Client: The target is the phosphohistidine phosphatase SixA from Thiohalophilus: MTDKQLWLLRHARADAGDKGMDDTDRPLSHDGRDQATRLGQWLAQQDLRPGLIVSSPAVRARQTTELICRALGVDLNHIRYDPGLYLASRNELLGIIEGMTLPNSSVMLVGHNPGLEELLGWLCPEPLPRTQEGQLLTTANLARIRIADNATPAEGSGQLIDLIRADELA

My starting binder is a nanobody: QLQLVESGGGLVQAGGSMRLSCAASGTIDDYFVGWHRQAPGKQRELVAKILDDKTKYDDSVKGRFTISRDNTKNTVYLQMNSLKVEDTAVYYCAAVDVILESPQYWGQGTQVTVSS

Backbone model:
């Protein structure tokens, strides 16, 4: 019997973009590319690979996911894109999770705040690790959450395995 | 800091209509704005959101509610038609800077009560 895991990844730091640029097109900044690369390398070193990867189609999320997959040696064609993840609220994220068949041991969702952070706080009981500034899920942070075998997670039903912050990695 | 003030709530008969307004203290051009509601004993839930001209609705309100924005007035509206008793809740406006994805700004809420 294998526990199911939900991996919540906030995309890495994005460029603010030029005036008039569609928000979906804003790419990662240089620092954001470094964040995503460090996180991907750390995952490779730990031999941690997600079973299914579903990403927001926003360029900043796609680039984060691609950099992580390259570090892990995962074929980029295995990334699934779901427009519903773009700037999704907590409830929209729950709807996506409820609509999934989770046959793999883990699913990584790559998306955006505030919805991802709100989902993390809803699933996992306090205390939760926060930065000195009080933030729970900053850019290129990965929360790995163990969830029960049933198909629908409930409030407080998640167990936080760890929260990895790219900026804290060597 | 962006401040949000909701107005337009009150008591309405089932089947009736009501329009909520969310007035912002400054430009909302770079924000996505959502209407949320919280019924007694329930969690706050997104009802509708708008970014530029793109809208999305919760399934429970599709076809009955319409979200819109007027950037010249820095105001977002929620037109609610065919109201049901189940729509009774405090309605909150929220705005998120799409670049920073934080902070999230909330209004104080406006009560909507639908009587049978």
């Amino acid at each position: 019997m294998t526990d199911k895991q939900l991996w919540l990844l906030r995309h890495a730091r994005a460029d603010a973009g030029d005036k008039g640029m569609d928000d979906t097109d804003r790419p990662l900044s240089h620092d954001g590319r470094d964040q995503a690369t460090r996180l991907g390398q750390w995952l490779a070193q730990q031999d941690l690979r997600p079973g299914l990867i579903v990403s927001s189609p926003a360029v900043r999320a796609r680039q984060t996911t691609e950099l992580i997959c390259r570090a892990l040696g995962v074929d980029l064609n295995h990334i699934r894109y779901d427009p519903g993840l773009y700037l999704a609220s907590r409830n929209e994220l729950l709807g996506i999770i409820e609509g999934m068949t989770l046959p793999n041991s883990s699913v990584m969702l790559v998306g955006h705040n505030p919805g991802l952070e709100e989902l993390l706080g809803w699933l996992c009981p306090e205390p939760l690790p926060r930065t000195q500034e009080g933030q729970l899920l900053t850019t290129a942070n990965l929360a790995r959450i163990r969830i029960a075998d049933n198909a629908t997670p409930a409030e407080g039903s998640g167990q936080l395995i760890d929260l990895i912050r790219a900026d804290e990695l060597a | 800091q962006l401040q949000l003030v909701e107005s337009g709530g009150g008591l309405v008969q089932a089947g009736g209509s009501m329009r909520l307004s969310c007035a912002a203290s400054g430009t909302i051009d770079d924000y996505f704005v959502g209407w949320h509601r919280q019924a007694p004993g329930k969690q706050r839930e997104l009802v509708a959101k708008i970014l530029d001209d793109k809208t999305k609705y919760d399934d429970s309100v599709k076809g009955r509610f319409t979200i819109s924005r007027d950037n010249t007035k820095n105001t977002v509206y929620l037109q609610m038609n065919s109201l049901k008793v189940e729509d009774t809740a405090v309605y909150y406006c929220a705005a998120v800077d799409v670049i920073l994805e934080s902070p999230q700004y909330w209004g104080q809420g406006t009560q909507v009560t639908v009587s049978s």

Where does it sit?

Consultant: It covers a basic pocket formed by target R10, H11, R60 and H112, an acidic patch at D22 and D23, and the stretch from P83 to E92. Binder E101, in CDR3, reaches into the pocket, while CDR1 and CDR2 meet target Y86, L87 and E92. Numbering is sequential along each chain. All structures and outcomes here come from computation, not experiment.

Client: What do F32S, K56H and Q104W do together?

Consultant: This step scores below the start, which remains the parent sequence. Originally, binder F32 rests on target L87, K56 forms a salt bridge with target E92, and Q104 lies against target P114. The variant cannot be placed reliably, and no single mutation can be blamed.

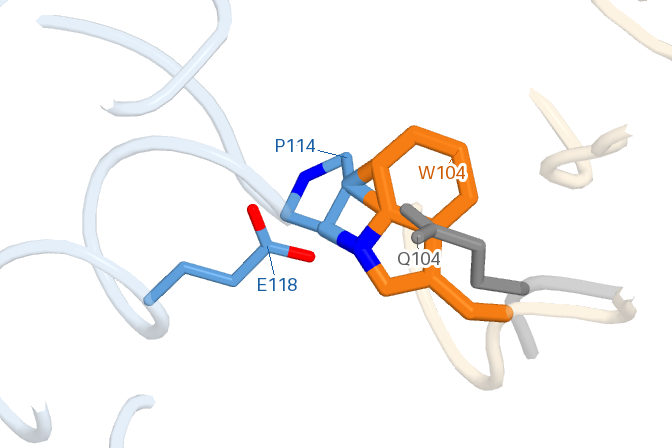
Q104W beside target P114 and E118, with the old side chain gray, the new one orange and target residues blue. These views use one predicted model apiece and draw its polar contacts as dashes; some don't hold up in repeat predictions, and the text doesn't count them.

Client: And V98S, in CDR3?

Consultant: It is predicted to bind more tightly and is kept. Serine gives up valine's packing on target D23 but preserves the backbone hydrogen bond to target R26. A small polar group probably suits that acidic neighbor better.

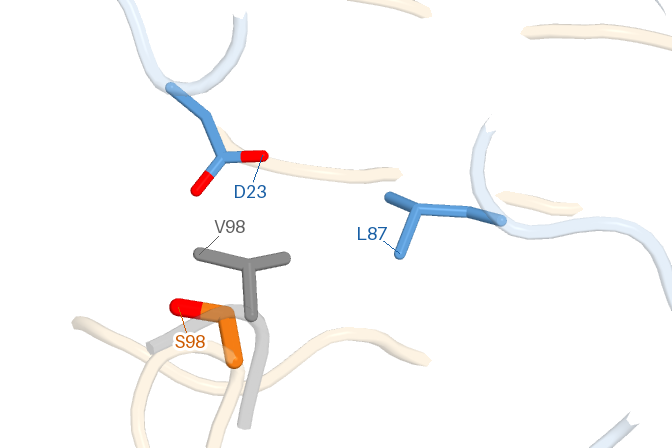
V98S with target D23 and L87.

Client: What about D30N, in CDR1?

Consultant: The score is essentially unchanged, so D30 stays. Neither residue touches the target consistently. Elsewhere, binder K56 loses its salt bridge to target E92 at no evident cost.

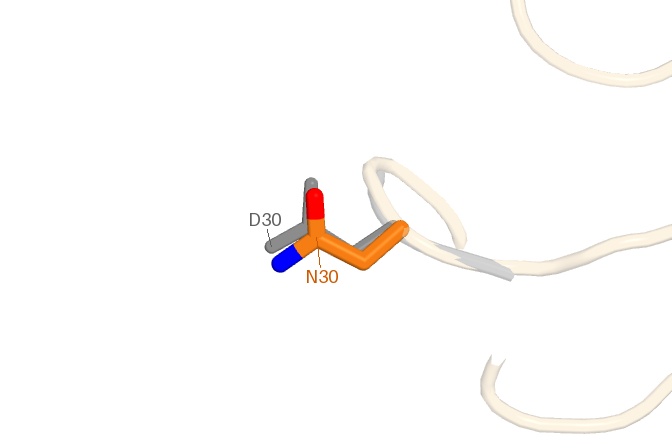
D30N, with no target residue near enough to draw.

Client: How does K56L fare in CDR2?

Consultant: The modelled interaction gets much weaker, and the mutation is dropped. Leucine cannot pair with target E92 as lysine does, and no dependable binding arrangement emerges. Losing that bridge is an incomplete explanation, since it also vanishes with D30N.

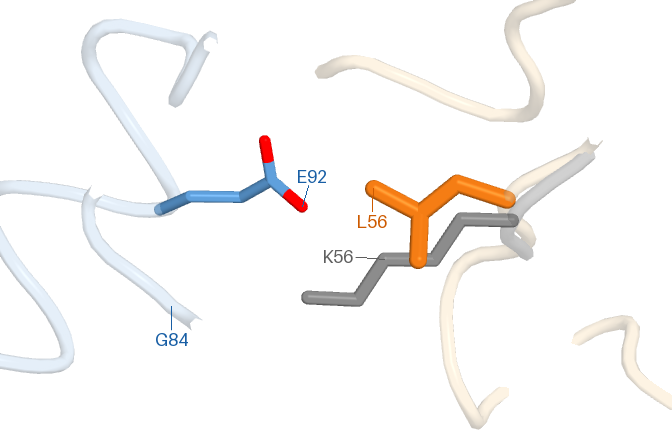
K56L overlaid on the parent's pose, with target G84 and E92.

Client: And nearby K54F?

Consultant: This is computed to be favorable and joins the parent sequence. A salt bridge to target D22 gives way to packing against target Y86. Contact between aromatic rings plausibly outweighs an exposed charge pair, even though binder K56 also loses its bridge.

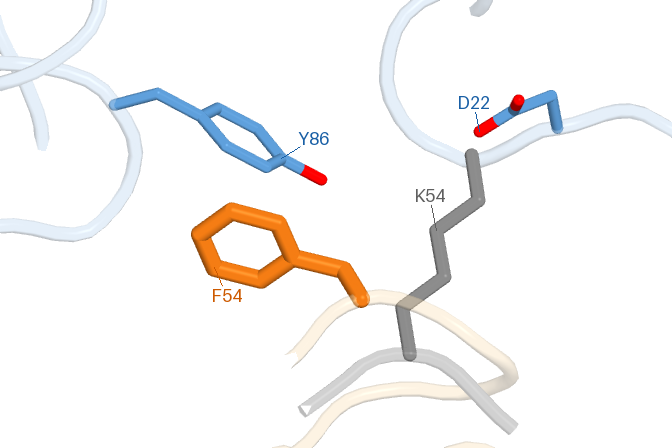
K54F with target D22 and Y86.

Client: What happens with L100K, in CDR3?

Consultant: It scores far below the parent sequence, so leucine stays. The backbone of L100 hydrogen-bonds to target R10, whereas the variant's placement is uncertain. A positive charge may be repelled at the basic pocket.

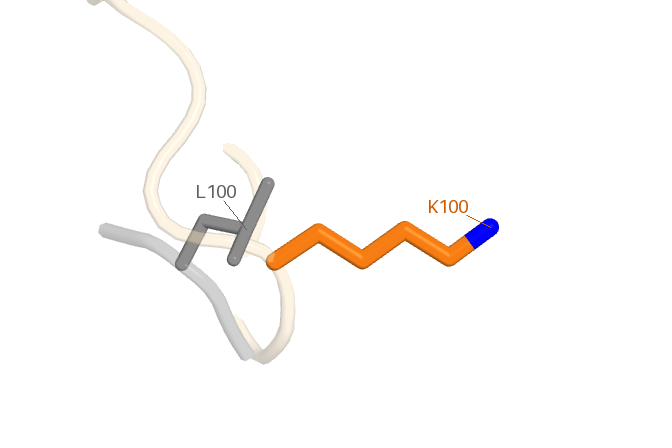
L100K overlaid on the parent's pose, with no target residue near enough to draw.

Client: What does S98T do?

Consultant: It is predicted to bind more weakly and is set aside. Both residues make the same backbone hydrogen bond to target R26, so the contacts do not explain the cost of the extra methyl group.

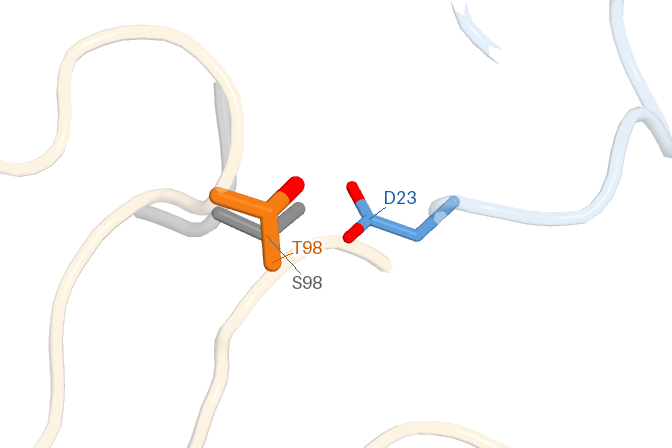
S98T beside target D23.

Client: And F32L, in CDR1?

Consultant: The modelled interaction gets stronger, and leucine is carried forward. It lies against target L87 just as phenylalanine does. Meanwhile, binder L46 and K56 regain contact with target E92, and binder E101 packs against target H112. The smaller hydrophobic side chain may let its neighbors settle closer.

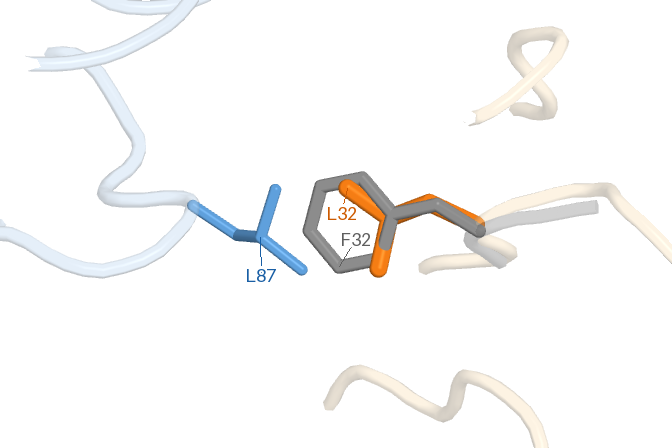
F32L beside target L87.

Client: Suppose K56L, S98T and Q104R come together?

Consultant: The combination scores above the parent sequence and replaces it. The binder shifts position. Its L56 gives up the bridge to target E92 and only grazes P83 and G84. Its T98 adds a hydrogen bond to target D23 and packing against D23 and L87. In CDR3, R104 trades glutamine's contact with target P114 for hydrogen bonds to the backbone of L87 and A88, plus packing on S89. Framework hydrogen bonds move from target R90 and W122 to N91.

The first two mutations are each unfavorable in earlier parent sequences, which suggests arginine matters, but this step does not isolate it.

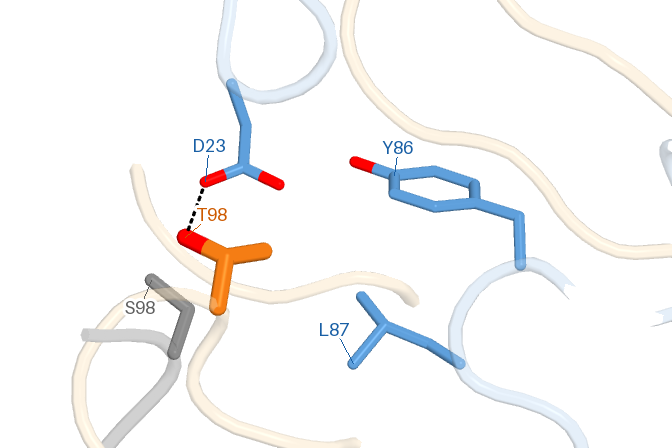
S98T with target D23, Y86 and L87.

Client: How about D52Y, in CDR2?

Consultant: It is computed to be strongly unfavorable, so D52 remains. Aspartate sits close to the like-charged target D22, and tyrosine replaces that apparent repulsion with packing. Binder I99 loses contact with target R26, but the contacts do not account for so large a penalty.

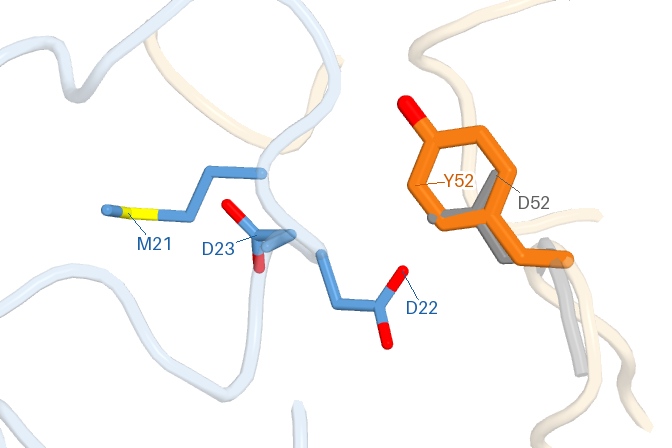
D52Y with target M21, D22 and D23.

Client: And R104L?

Consultant: This variant is predicted to bind far more weakly, and arginine stays. Leucine's side chain cannot hydrogen-bond to the backbone of target L87 and A88, and merely brushes S89, P114 and E118. That suggests arginine's reach and hydrogen-bond donors anchor this arrangement.

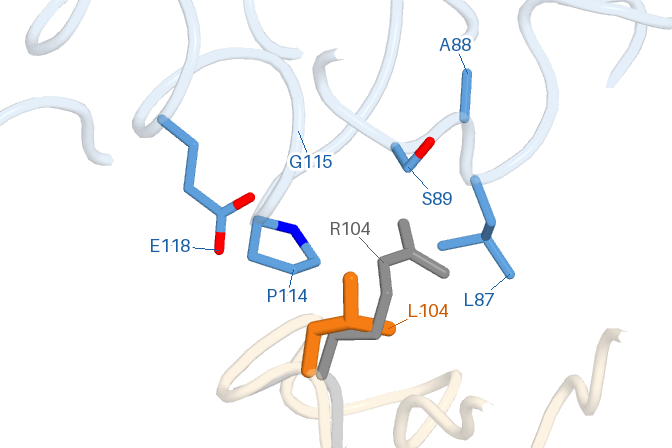
R104L with target L87, A88, S89, P114, G115 and E118.

Client: What comes of D53G, L56K and L100E in one step?

Consultant: The modelled interaction gets weaker, and none is kept. Binder position 53 has no stable contact either way. K56 restores the bridge to target E92, and E100 makes a backbone hydrogen bond to target R10, which leucine only skims. However, binder L32 and K49 lose contacts with target Y86. That rearrangement may outweigh the gains, though the three effects cannot be separated.

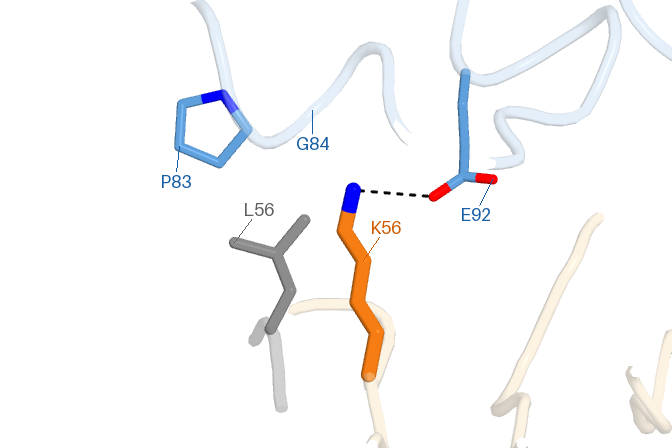
L56K with target P83, G84 and E92.

Client: What about T98S?

Consultant: It scores above the parent sequence and is adopted. Serine loses threonine's contact with target L87 but retains the hydrogen bonds to D23 and R26. Binder D52 now packs against target D22 and hydrogen-bonds to the backbone of D23. Removing the methyl group may allow a closer fit at this patch.

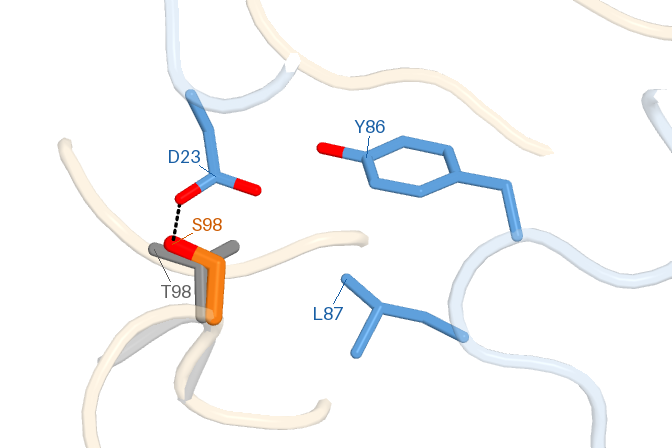
T98S with target D23, Y86 and L87.

Client: And D53R, F54W and S98Y together?

Consultant: They are computed to be highly unfavorable and are discarded. R53 removes a negative charge near target D22 but finds no lasting partner. W54 keeps phenylalanine's contact with target Y86 but loses P83. Y98 still touches target D23, without serine's hydrogen bonds, and binder D52 loses its new contacts. Crowding is plausible, but no mutation is isolated.

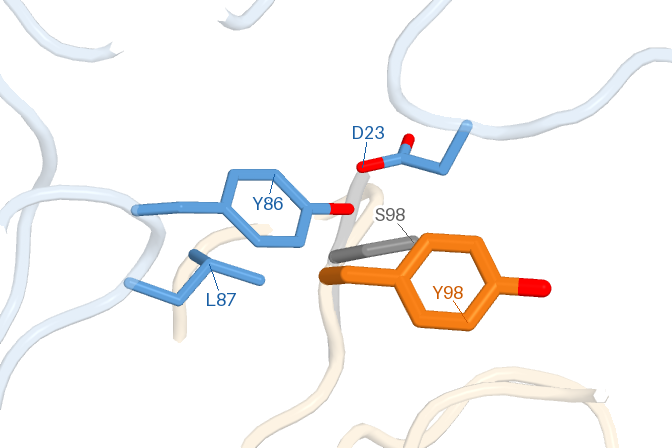
S98Y with target D23, Y86 and L87.

Client: How does L100N compare?

Consultant: It scores about level with the parent sequence, which keeps leucine. Both residues only skim target R10, although binder I99 regains contact with target R26. A hydrophobic side chain seems unnecessary here.

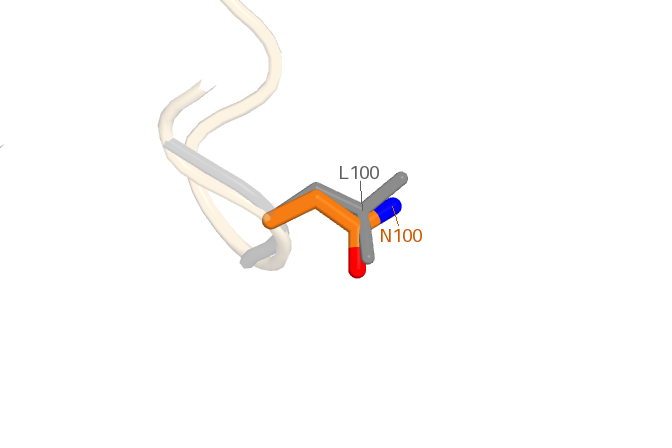
L100N, with no target residue near enough to draw.

Client: Which design comes out best overall?

Consultant: The one carrying F32L, K54F, K56L, V98S and Q104R. It is predicted to bind far more tightly than the start, with a confidently modelled interface: QLQLVESGGGLVQAGGSMRLSCAASGTIDDYLVGWHRQAPGKQRELVAKILDDFTLYDDSVKGRFTISRDNTKNTVYLQMNSLKVEDTAVYYCAAVDSILESPRYWGQGTQVTVSS

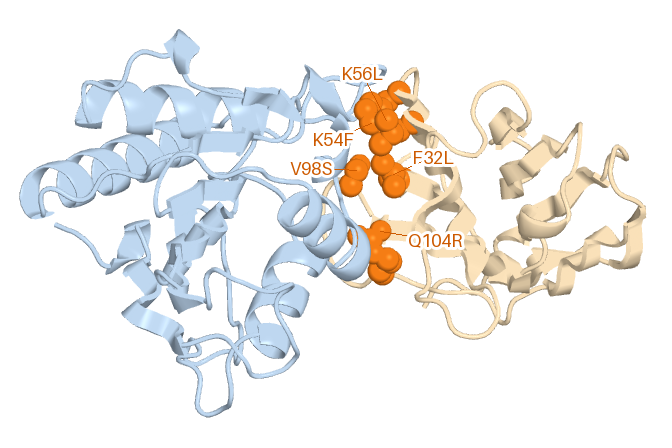
The final complex, with the target pale blue, the binder pale orange and side chains that differ from the start as orange spheres.

Client: So what does this target want from a binder?

Consultant: The favored models place binder E101 in the basic pocket, pairing with target R10 and R60, and binder K49 against target E92, though neither position is varied. The predictions favor a small, polar serine at 98 beside target D23, and arginine at 104 reaching the backbone of target L87 and A88. Around target P83, Y86 and L87, they favor hydrophobic packing from leucine at 32 and phenylalanine at 54. Leucine at 56 appears to fit only in the shifted arrangement.

They disfavor lysine at 100, leucine at 104 and the larger residues tried at 98. They also favor keeping aspartate over tyrosine at 52, despite its acidic neighbor on the target.